Designing a minibinder for holo-[acyl-carrier-protein] synthase

The target is a holo-[acyl-carrier-protein] synthase from Actinomycetota, an enzyme that activates acyl carrier protein by attaching its phosphopantetheine arm.

Target sequence: MTVIRTGTDLADVEDVIRGITSHGERYLARVFTVQERVDTGDDPERLAARFAAKEAVVKLLRPTRTDPVPLADVAVVLDEHGAPSVALAGAAAALAEAIGCGPIAISLSHERGLAVATAVALSER

The site spans several helices, the edges of nearby strands and a loop running from Arg65 to Pro70. Its helices present charged residues such as Asp15, Arg18, Arg26 and Arg30 alongside His23, Tyr27, Val31, Phe51 and Leu71. The binder is a helical protein of 67 residues.

Starting binder: SLDYYDGELGRKLRLIAAIFGREIEQLKENFPSDEAFEEFLKFFDENEEKLSNEEIIKKYKEIIEEQ

Co-folded model of the target and the binder:
């Protein structure tokens, strides 16, 4: 049986700024891929949008308490036209396979210090 | 999550949340005791700079599964 899975997240741009000011490169390297940093130029609003997208995807996947999915396992990638899509690695990819999750669609936006993302996929479970 | 702690503890908790993909309060509920949670926090504080996300998650699993 095919089901629809969704995830939504709001991220405060100030939280991303605090992460950067607190830990600098270590925060960015723990959370974001190299390509995500290139794509955003480390701009806090654009990084917060990626953060929201990662969280939305994790919510969509619904990891168990014993098998967490790190945000770094979810990457926002851009096509040649700049449209965002999702690439999964590690625990995220394994969980997606286990539930029979199809391609995950995302949409991102940011305004007035907030970033929002939605994620939608069809899944066997 | 909008009411983050300030200072060094708040900084550590933001990293933990990102590594585990969930809020620290939700993660705390998975530990069998407050002592087990504090053991994990001490481990994290002492080791995170030299360990990968996977290695940190492995330690978490060891503590909650009581191996």
């Amino acid at each position: 049986m095919t089901v629809i899975r969704t995830g939504t997240d709001l991220a405060d741009v100030e939280d991303v700024i605090r992460g950067i000011t607190s830990h600098g490169e270590r925060y960015l390297a723990r959370v974001f891929t190299v390509q995500e940093r290139v794509d955003t130029g480390d701009d806090p609003e654009r990084l917060a949008a990626r953060f929201a997208a990662k969280e939305a995807v994790v919510k969509l996947l619904r990891p168990t308490r014993t098998d967490p999915v790190p945000l770094a396992d979810v990457a926002v990638v851009l096509d040649e036209h700049g449209a965002p899509s999702v690439a999964l690695a590690g625990a995220a990819a394994a969980l997606a396979e286990a539930i029979g999750c199809g391609p995950i669609a995302i949409s991102l936006s940011h305004e007035r210090g907030l970033a929002v993302a939605t994620a939608v996929a069809l899944s066997e479970r | 999550s909008l009411d983050y702690y300030d200072g060094e503890l708040g900084r550590k908790l933001r990293l933990i949340a990102a590594i585990f993909g969930r809020e620290i309060e939700q993660l705390k509920e998975n530990f069998p005791s407050d002592e087990a949670f504090e053991e994990f926090l001490k481990f994290f504080d002492e080791n995170e700079e030299k360990l990968s996300n996977e290695e940190i998650i492995k330690k978490y699993k060891e503590i909650i599964e009581e191996q």

Every structure and binding effect described here is computed, and nothing has been measured. Each mutant carries one or more swaps in the binder and is compared with the incumbent, the best design so far.

Mutant 1. E65Y ranks worse than the starting design. The binder's Glu65, in helix 4, only grazes target Thr66, whereas tyrosine rests against that residue and hydrogen bonds to it. These added contacts do not explain the setback, and glutamate stays.

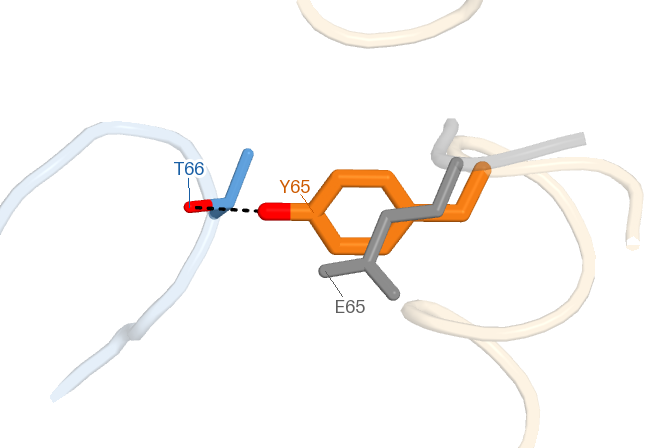
E65Y beside target Thr66, with the old side chain in gray, the new one in orange and the target residue in blue. These views use one predicted model apiece and draw its polar contacts as dashes; the discussion ignores those that don't recur across predictions.

Mutant 2. L15M leaves predicted binding about the same. In binder helix 1, Leu15 lies against target His23 and Tyr27. The more flexible methionine keeps His23 but trades Tyr27 for Arg26 and Arg30, apparently an even exchange. Leucine is retained.

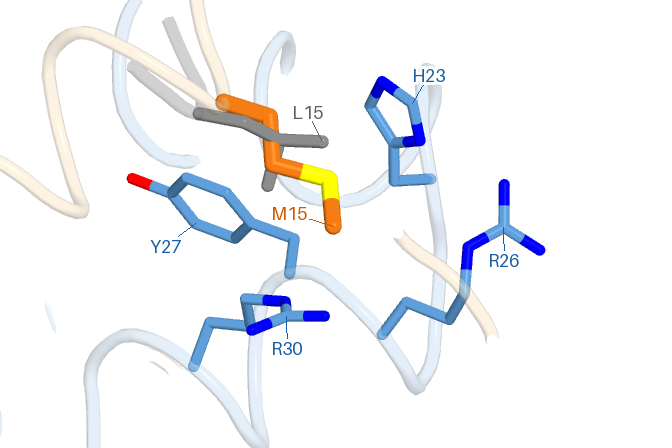
L15M with target His23, Arg26, Tyr27 and Arg30.

Mutant 3. I19F is expected to reduce affinity. The binder's Ile19, also in helix 1, leans on target Arg30. With phenylalanine the complex cannot be modelled reliably, so the new contacts are unknown. The rigid ring may be too bulky for this spot, and isoleucine stays.

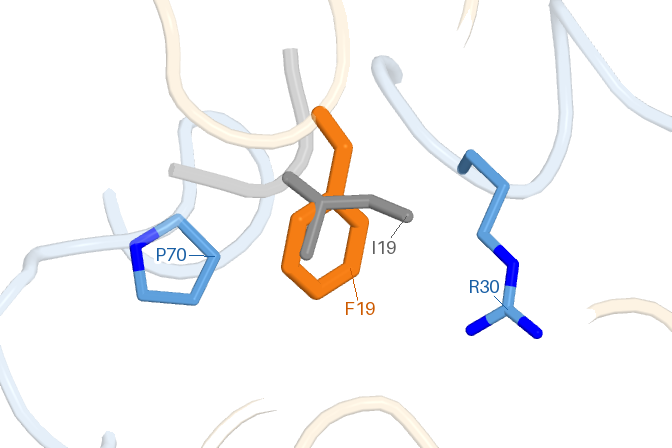
I19F near target Arg30 and Pro70.

Mutant 4. L2Y+L15H is predicted to diminish binding and is dropped. Near the binder's N-terminus, Leu2 brushes target Asp15, while tyrosine finds no lasting partner. Binder His15 touches target His23 and Tyr27 just as leucine does. A polar ring may suit that patch less well than leucine or methionine, but the two swaps cannot be judged separately.

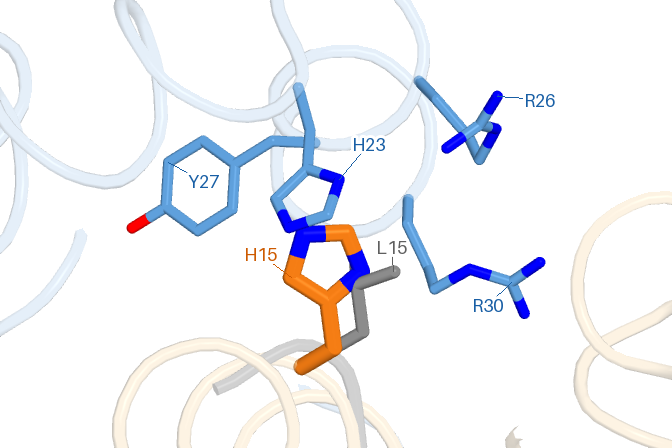
The L15H swap with target His23, Arg26, Tyr27 and Arg30.

Mutant 5. L51Y ranks level with the incumbent and is not kept. Binder residue 51, in the loop before helix 4, hydrogen bonds to target Arg30 through its backbone. Tyrosine preserves that bond and adds no contact, which probably explains why so different a side chain is tolerated.

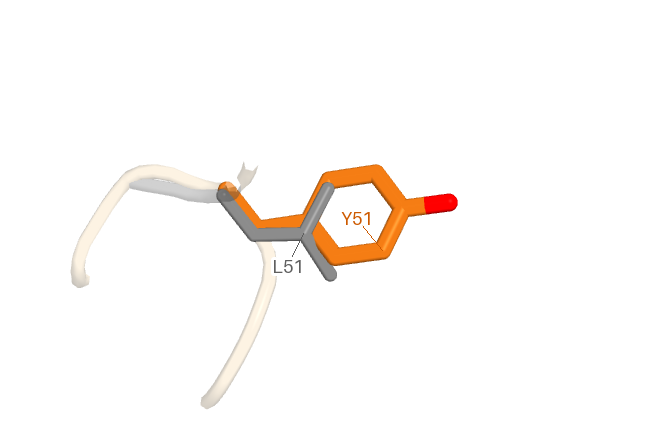
L51Y, with no target residue close enough to be drawn.

Mutant 6. With E65R, expected affinity hardly moves. Arginine gives up the faint contact between binder Glu65 and target Thr66 and forms nothing steady in its place. The charge here seems to matter little, and the starting design remains the incumbent.

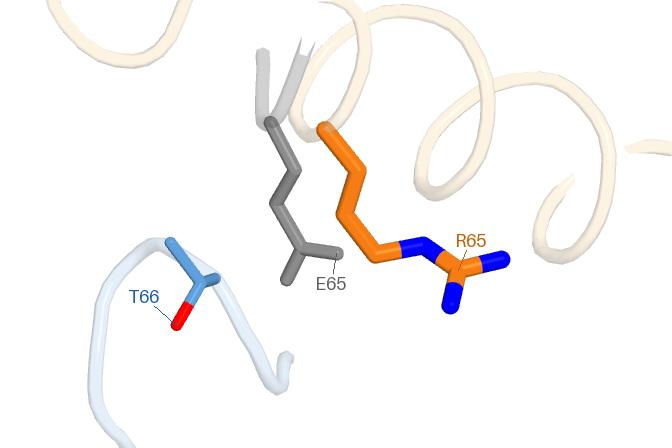
E65R beside target Thr66.

Mutant 7. R11E is predicted to boost binding and becomes the incumbent. Both residues, in binder helix 1, sit against target Ser22 and His23 and make a backbone hydrogen bond to His23. Since the contacts are unchanged, a plausible cause is electrostatic: glutamate may be more welcome than arginine near target Arg18 and Arg26.

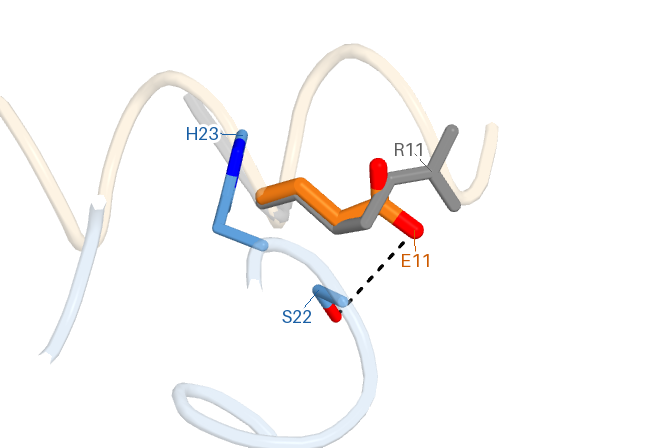
R11E with target Ser22 and His23.

Mutant 8. E49A makes no real difference to predicted affinity. Glu49, in binder helix 3, lies along target Arg26 and forms a salt bridge with it, while alanine only skims target Arg30. The bridge appears dispensable, perhaps because binder Glu48 also pairs with Arg26. The incumbent keeps Glu49.

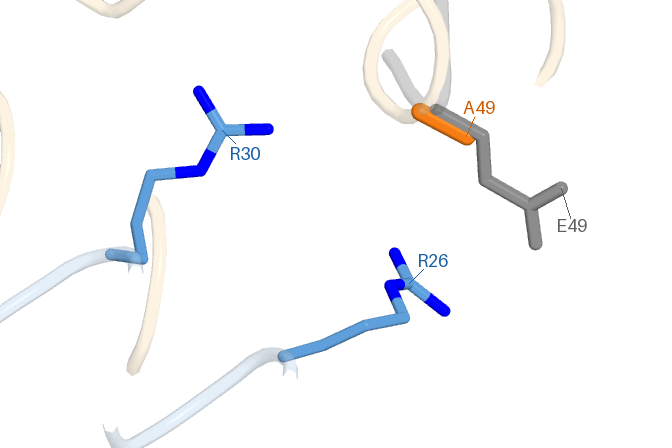
E49A with target Arg26 and Arg30.

Mutant 9. A18I ranks worse and is set aside. Ala18, in binder helix 1, makes a backbone-to-backbone hydrogen bond with target Leu71. Isoleucine reaches target Tyr27, Val31 and Phe51 but loses that bond, and other contacts shift, with binder Tyr60 slipping off target Thr66. The branched side chain may hold the backbone away from Leu71, costing more than its hydrophobic contacts return.

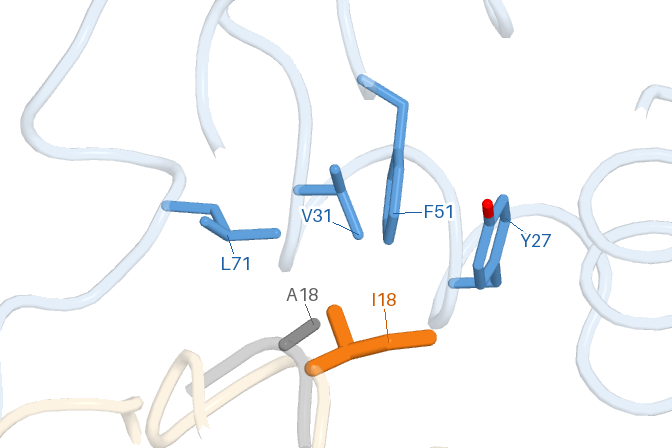
A18I with target Tyr27, Val31, Phe51 and Leu71.

Mutant 10. A drop in affinity is expected from K61A. From binder helix 4, Lys61 reaches target Asp67 and forms a salt bridge, whereas alanine scarcely meets target Thr66. Binder Asn30 also loses its hydrogen bond to the backbone of target Arg65. The charge pair probably helps secure this target loop, and lysine stays.

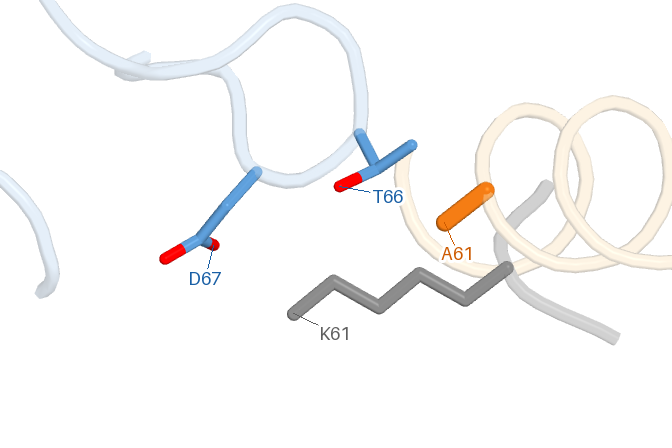
K61A with target Thr66 and Asp67.

Mutant 11. F20L is expected to enhance affinity and joins R11E in the incumbent. Phe20, in binder helix 1, presses on target Pro68, while leucine only lightly touches Pro68, Val69 and Pro70. Several other contacts with that loop lapse, but binder Glu11 gains a salt bridge to target Arg18 and binder Arg14 settles against target Asp15. The smaller side chain may let helix 1 seat more comfortably.

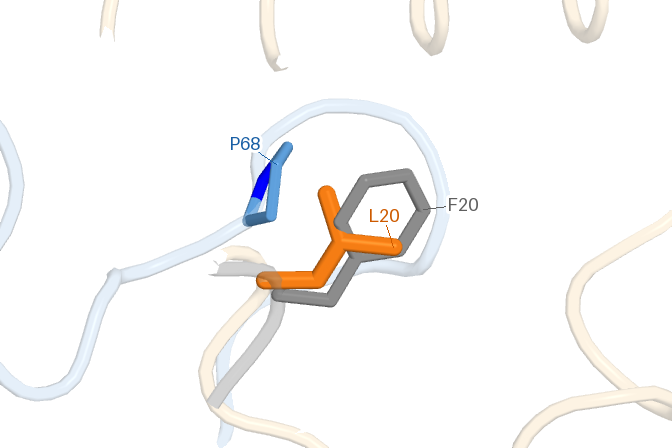
F20L beside target Pro68.

Mutant 12. E49Q ranks about the same as the incumbent and is not adopted. The binder's glutamine still lies along target Arg26 but, being neutral, cannot form the salt bridge. Together with the alanine result, this suggests that position 49 does not need a charge.

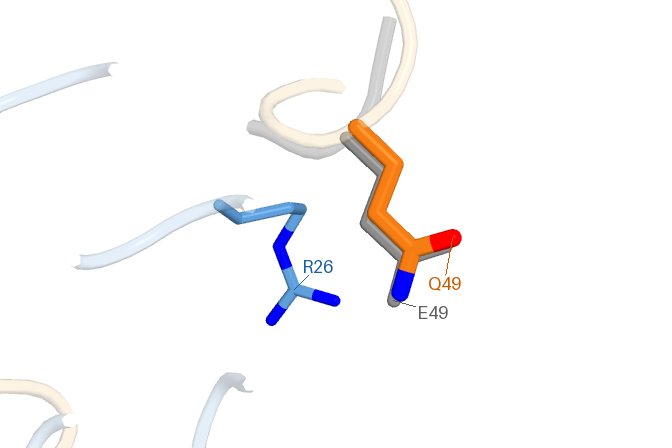
E49Q beside target Arg26.

Mutant 13. For E11K+R14L, predicted binding is essentially unchanged. Binder Lys11 keeps the contacts with target Ser22 and His23 but lacks glutamate's bridge to target Arg18. One helical turn away, binder Arg14 pairs with target Asp15 yet sits near the like-charged Arg18, and leucine replaces both interactions with nonpolar contact at target Gly19 and Tyr27. A loss at 11 might offset a gain at 14, though neither is isolated. Neither swap is kept.

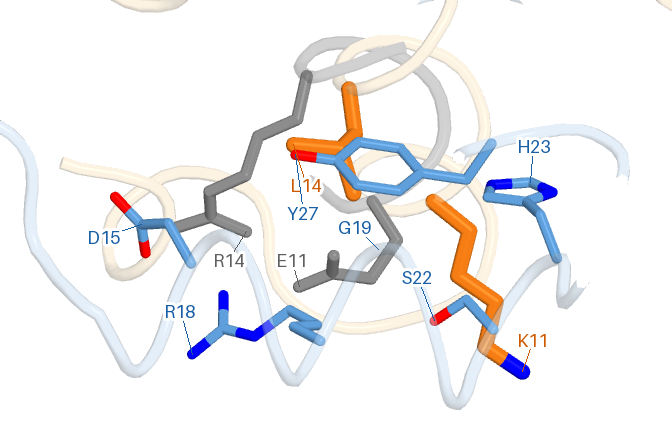
E11K+R14L with target Asp15, Arg18, Gly19, Ser22, His23 and Tyr27.

Mutant 14. G21V+L51Q ranks far worse and is discarded. Gly21, in the loop after binder helix 1, just grazes target Val58, Val69, Pro70 and Leu71, while binder Leu51 makes its backbone bond to target Arg30. The mutant yields no dependable binding geometry. Valine is the likelier culprit, since glycine fits tight spaces and unusual turns and position 51 tolerates tyrosine, but glutamine could also contribute.

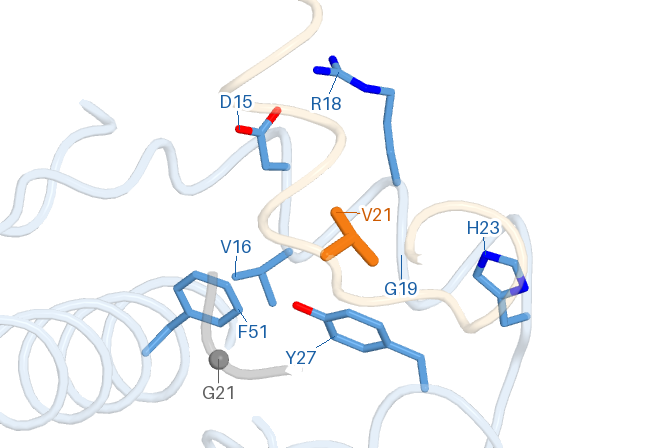
G21V laid onto the earlier design's pose, with target Asp15, Val16, Arg18, Gly19, His23, Tyr27 and Phe51.

Mutant 15. R14I+A18P is predicted to boost binding, and both swaps enter the incumbent. Binder Ile14 gives up arginine's bridge to target Asp15, removes the like charge beside target Arg18 and nestles against Arg18 and Tyr27. Binder Pro18 exchanges alanine's contact with target Phe51 for Val31 and, unlike isoleucine at this position, keeps the backbone bond to target Leu71. Binder Glu11 loses its bridge to Arg18. Better nonpolar fit with less repulsion may explain the gain, but the credit belongs to the pair.

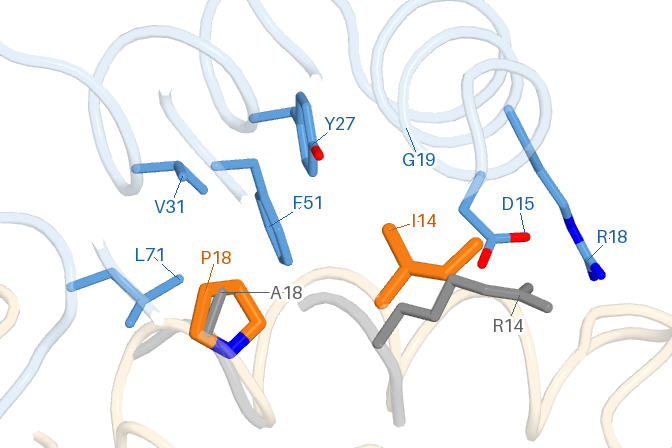
R14I+A18P with target Asp15, Arg18, Gly19, Tyr27, Val31, Phe51 and Leu71.

Mutant 16. Y5K has no appreciable effect on expected affinity. In the binder's N-terminal loop, Tyr5 makes only glancing contact with target Arg18. Lysine forms a salt bridge with target Asp15 and a backbone hydrogen bond to Arg18. Such bonds may earn little on a flexible, water-exposed segment, and tyrosine stays.

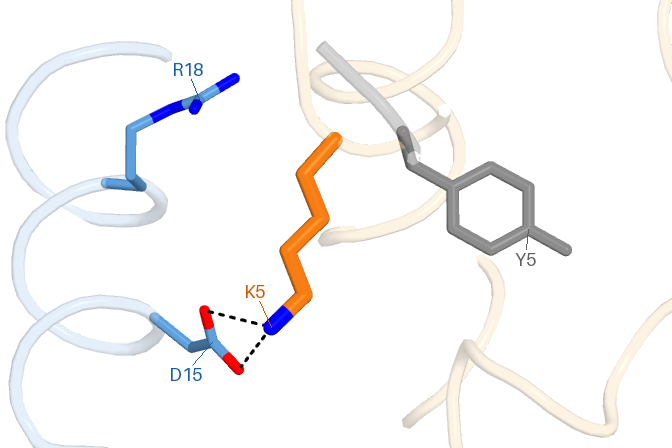
Y5K with target Asp15 and Arg18.

Mutant 17. D3R ranks neither better nor worse. The binder's Asp3 has no consistent target partner, while arginine bridges to target Asp12. Again a new charge pair at the N-terminus brings no predicted benefit, possibly because ordering the loop costs as much as the pair returns. The incumbent stands.

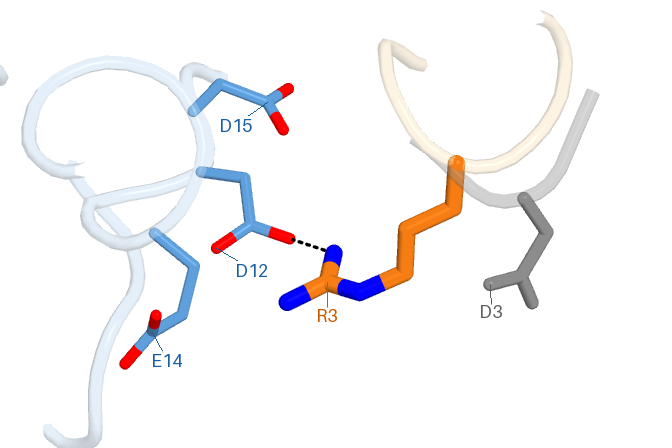
D3R with target Asp12, Glu14 and Asp15.

Mutant 18. Y60W is expected to reduce affinity. Tyr60, in binder helix 4, lies against target Arg65 and Pro68 and hydrogen bonds to the Arg65 backbone. Tryptophan adds contact with target Thr66 but loses the bond, although binder Arg22 picks one up to the same backbone. Tyrosine's size and hydroxyl seem better matched to this loop, and it is retained.

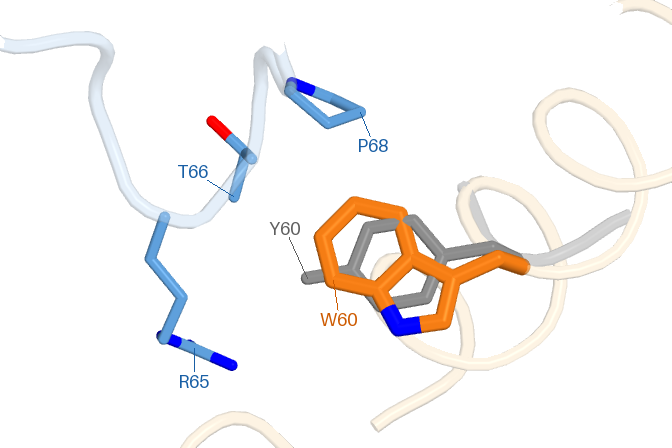
Y60W with target Arg65, Thr66 and Pro68.

Mutant 19. Y5K+Q26E ties with the incumbent and is not carried forward. Binder Lys5 again replaces tyrosine's light touch with a bridge to target Asp15 and a backbone bond to target Arg18. Residue 26, in binder helix 2, has no stable target contact as glutamine or glutamate. Since Y5K alone is neutral, Q26E appears to add little.

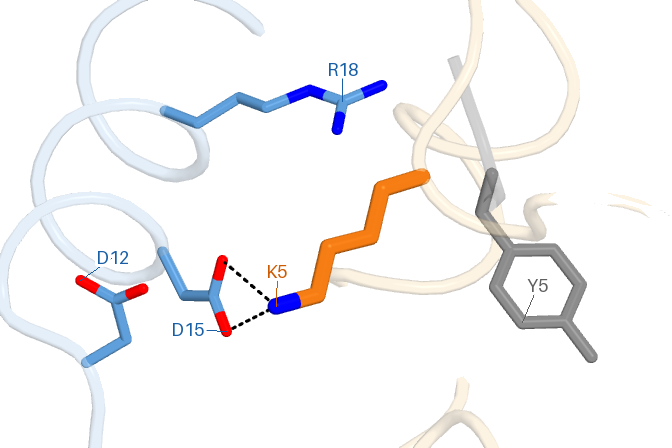
The Y5K swap with target Asp12, Asp15 and Arg18.

The best design overall is mutant 15, which carries R11E+R14I+A18P+F20L. It ranks far better than the starting design, and its interface is predicted with confidence.

Final binder: SLDYYDGELGEKLILIAPILGREIEQLKENFPSDEAFEEFLKFFDENEEKLSNEEIIKKYKEIIEEQ

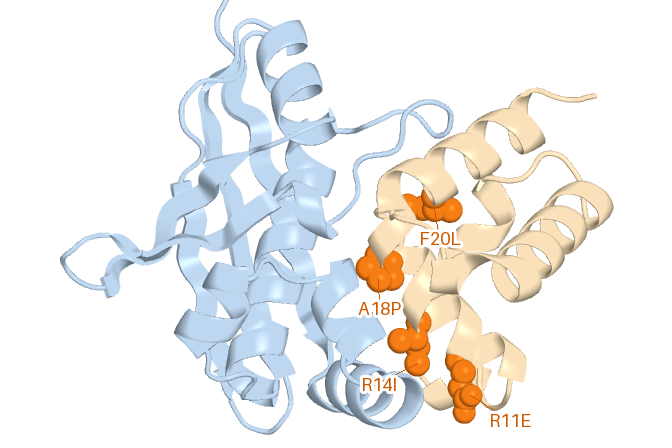
The final complex, with the target in pale blue, the binder in pale orange and the side chains that differ from the start as orange spheres.

The predictions favor a binder whose first helix brings modestly sized nonpolar side chains to the target. Ile14 and Leu15 cover the patch around target Arg18, His23 and Tyr27. Pro18 meets target Val31 and Leu71 while preserving the backbone bond to Leu71, and Ile19 rests on target Arg30. Leucine is preferred to phenylalanine at binder position 20, and glutamate to arginine at 11.

Polar contacts flank this helix. Binder Glu48 pairs with target Arg26 and Arg30, and Asn53 and the backbone of residue 51 also bond to Arg30, although Glu48 and Asn53 are untested by swaps. Against the target's Arg65 to Pro70 loop, the predictions favor tyrosine at binder position 60 for its hydrogen bond and lysine at 61 for its bridge to Asp67, with Ile57 and Ile64 supplying nonpolar contact.

They disfavor isoleucine at binder position 18, phenylalanine at 19, tryptophan at 60, alanine at 61 and tyrosine at 65, and they suggest caution about replacing Gly21. The salt bridge from binder position 49 appears optional, and new ones from the N-terminal loop bring no predicted gain.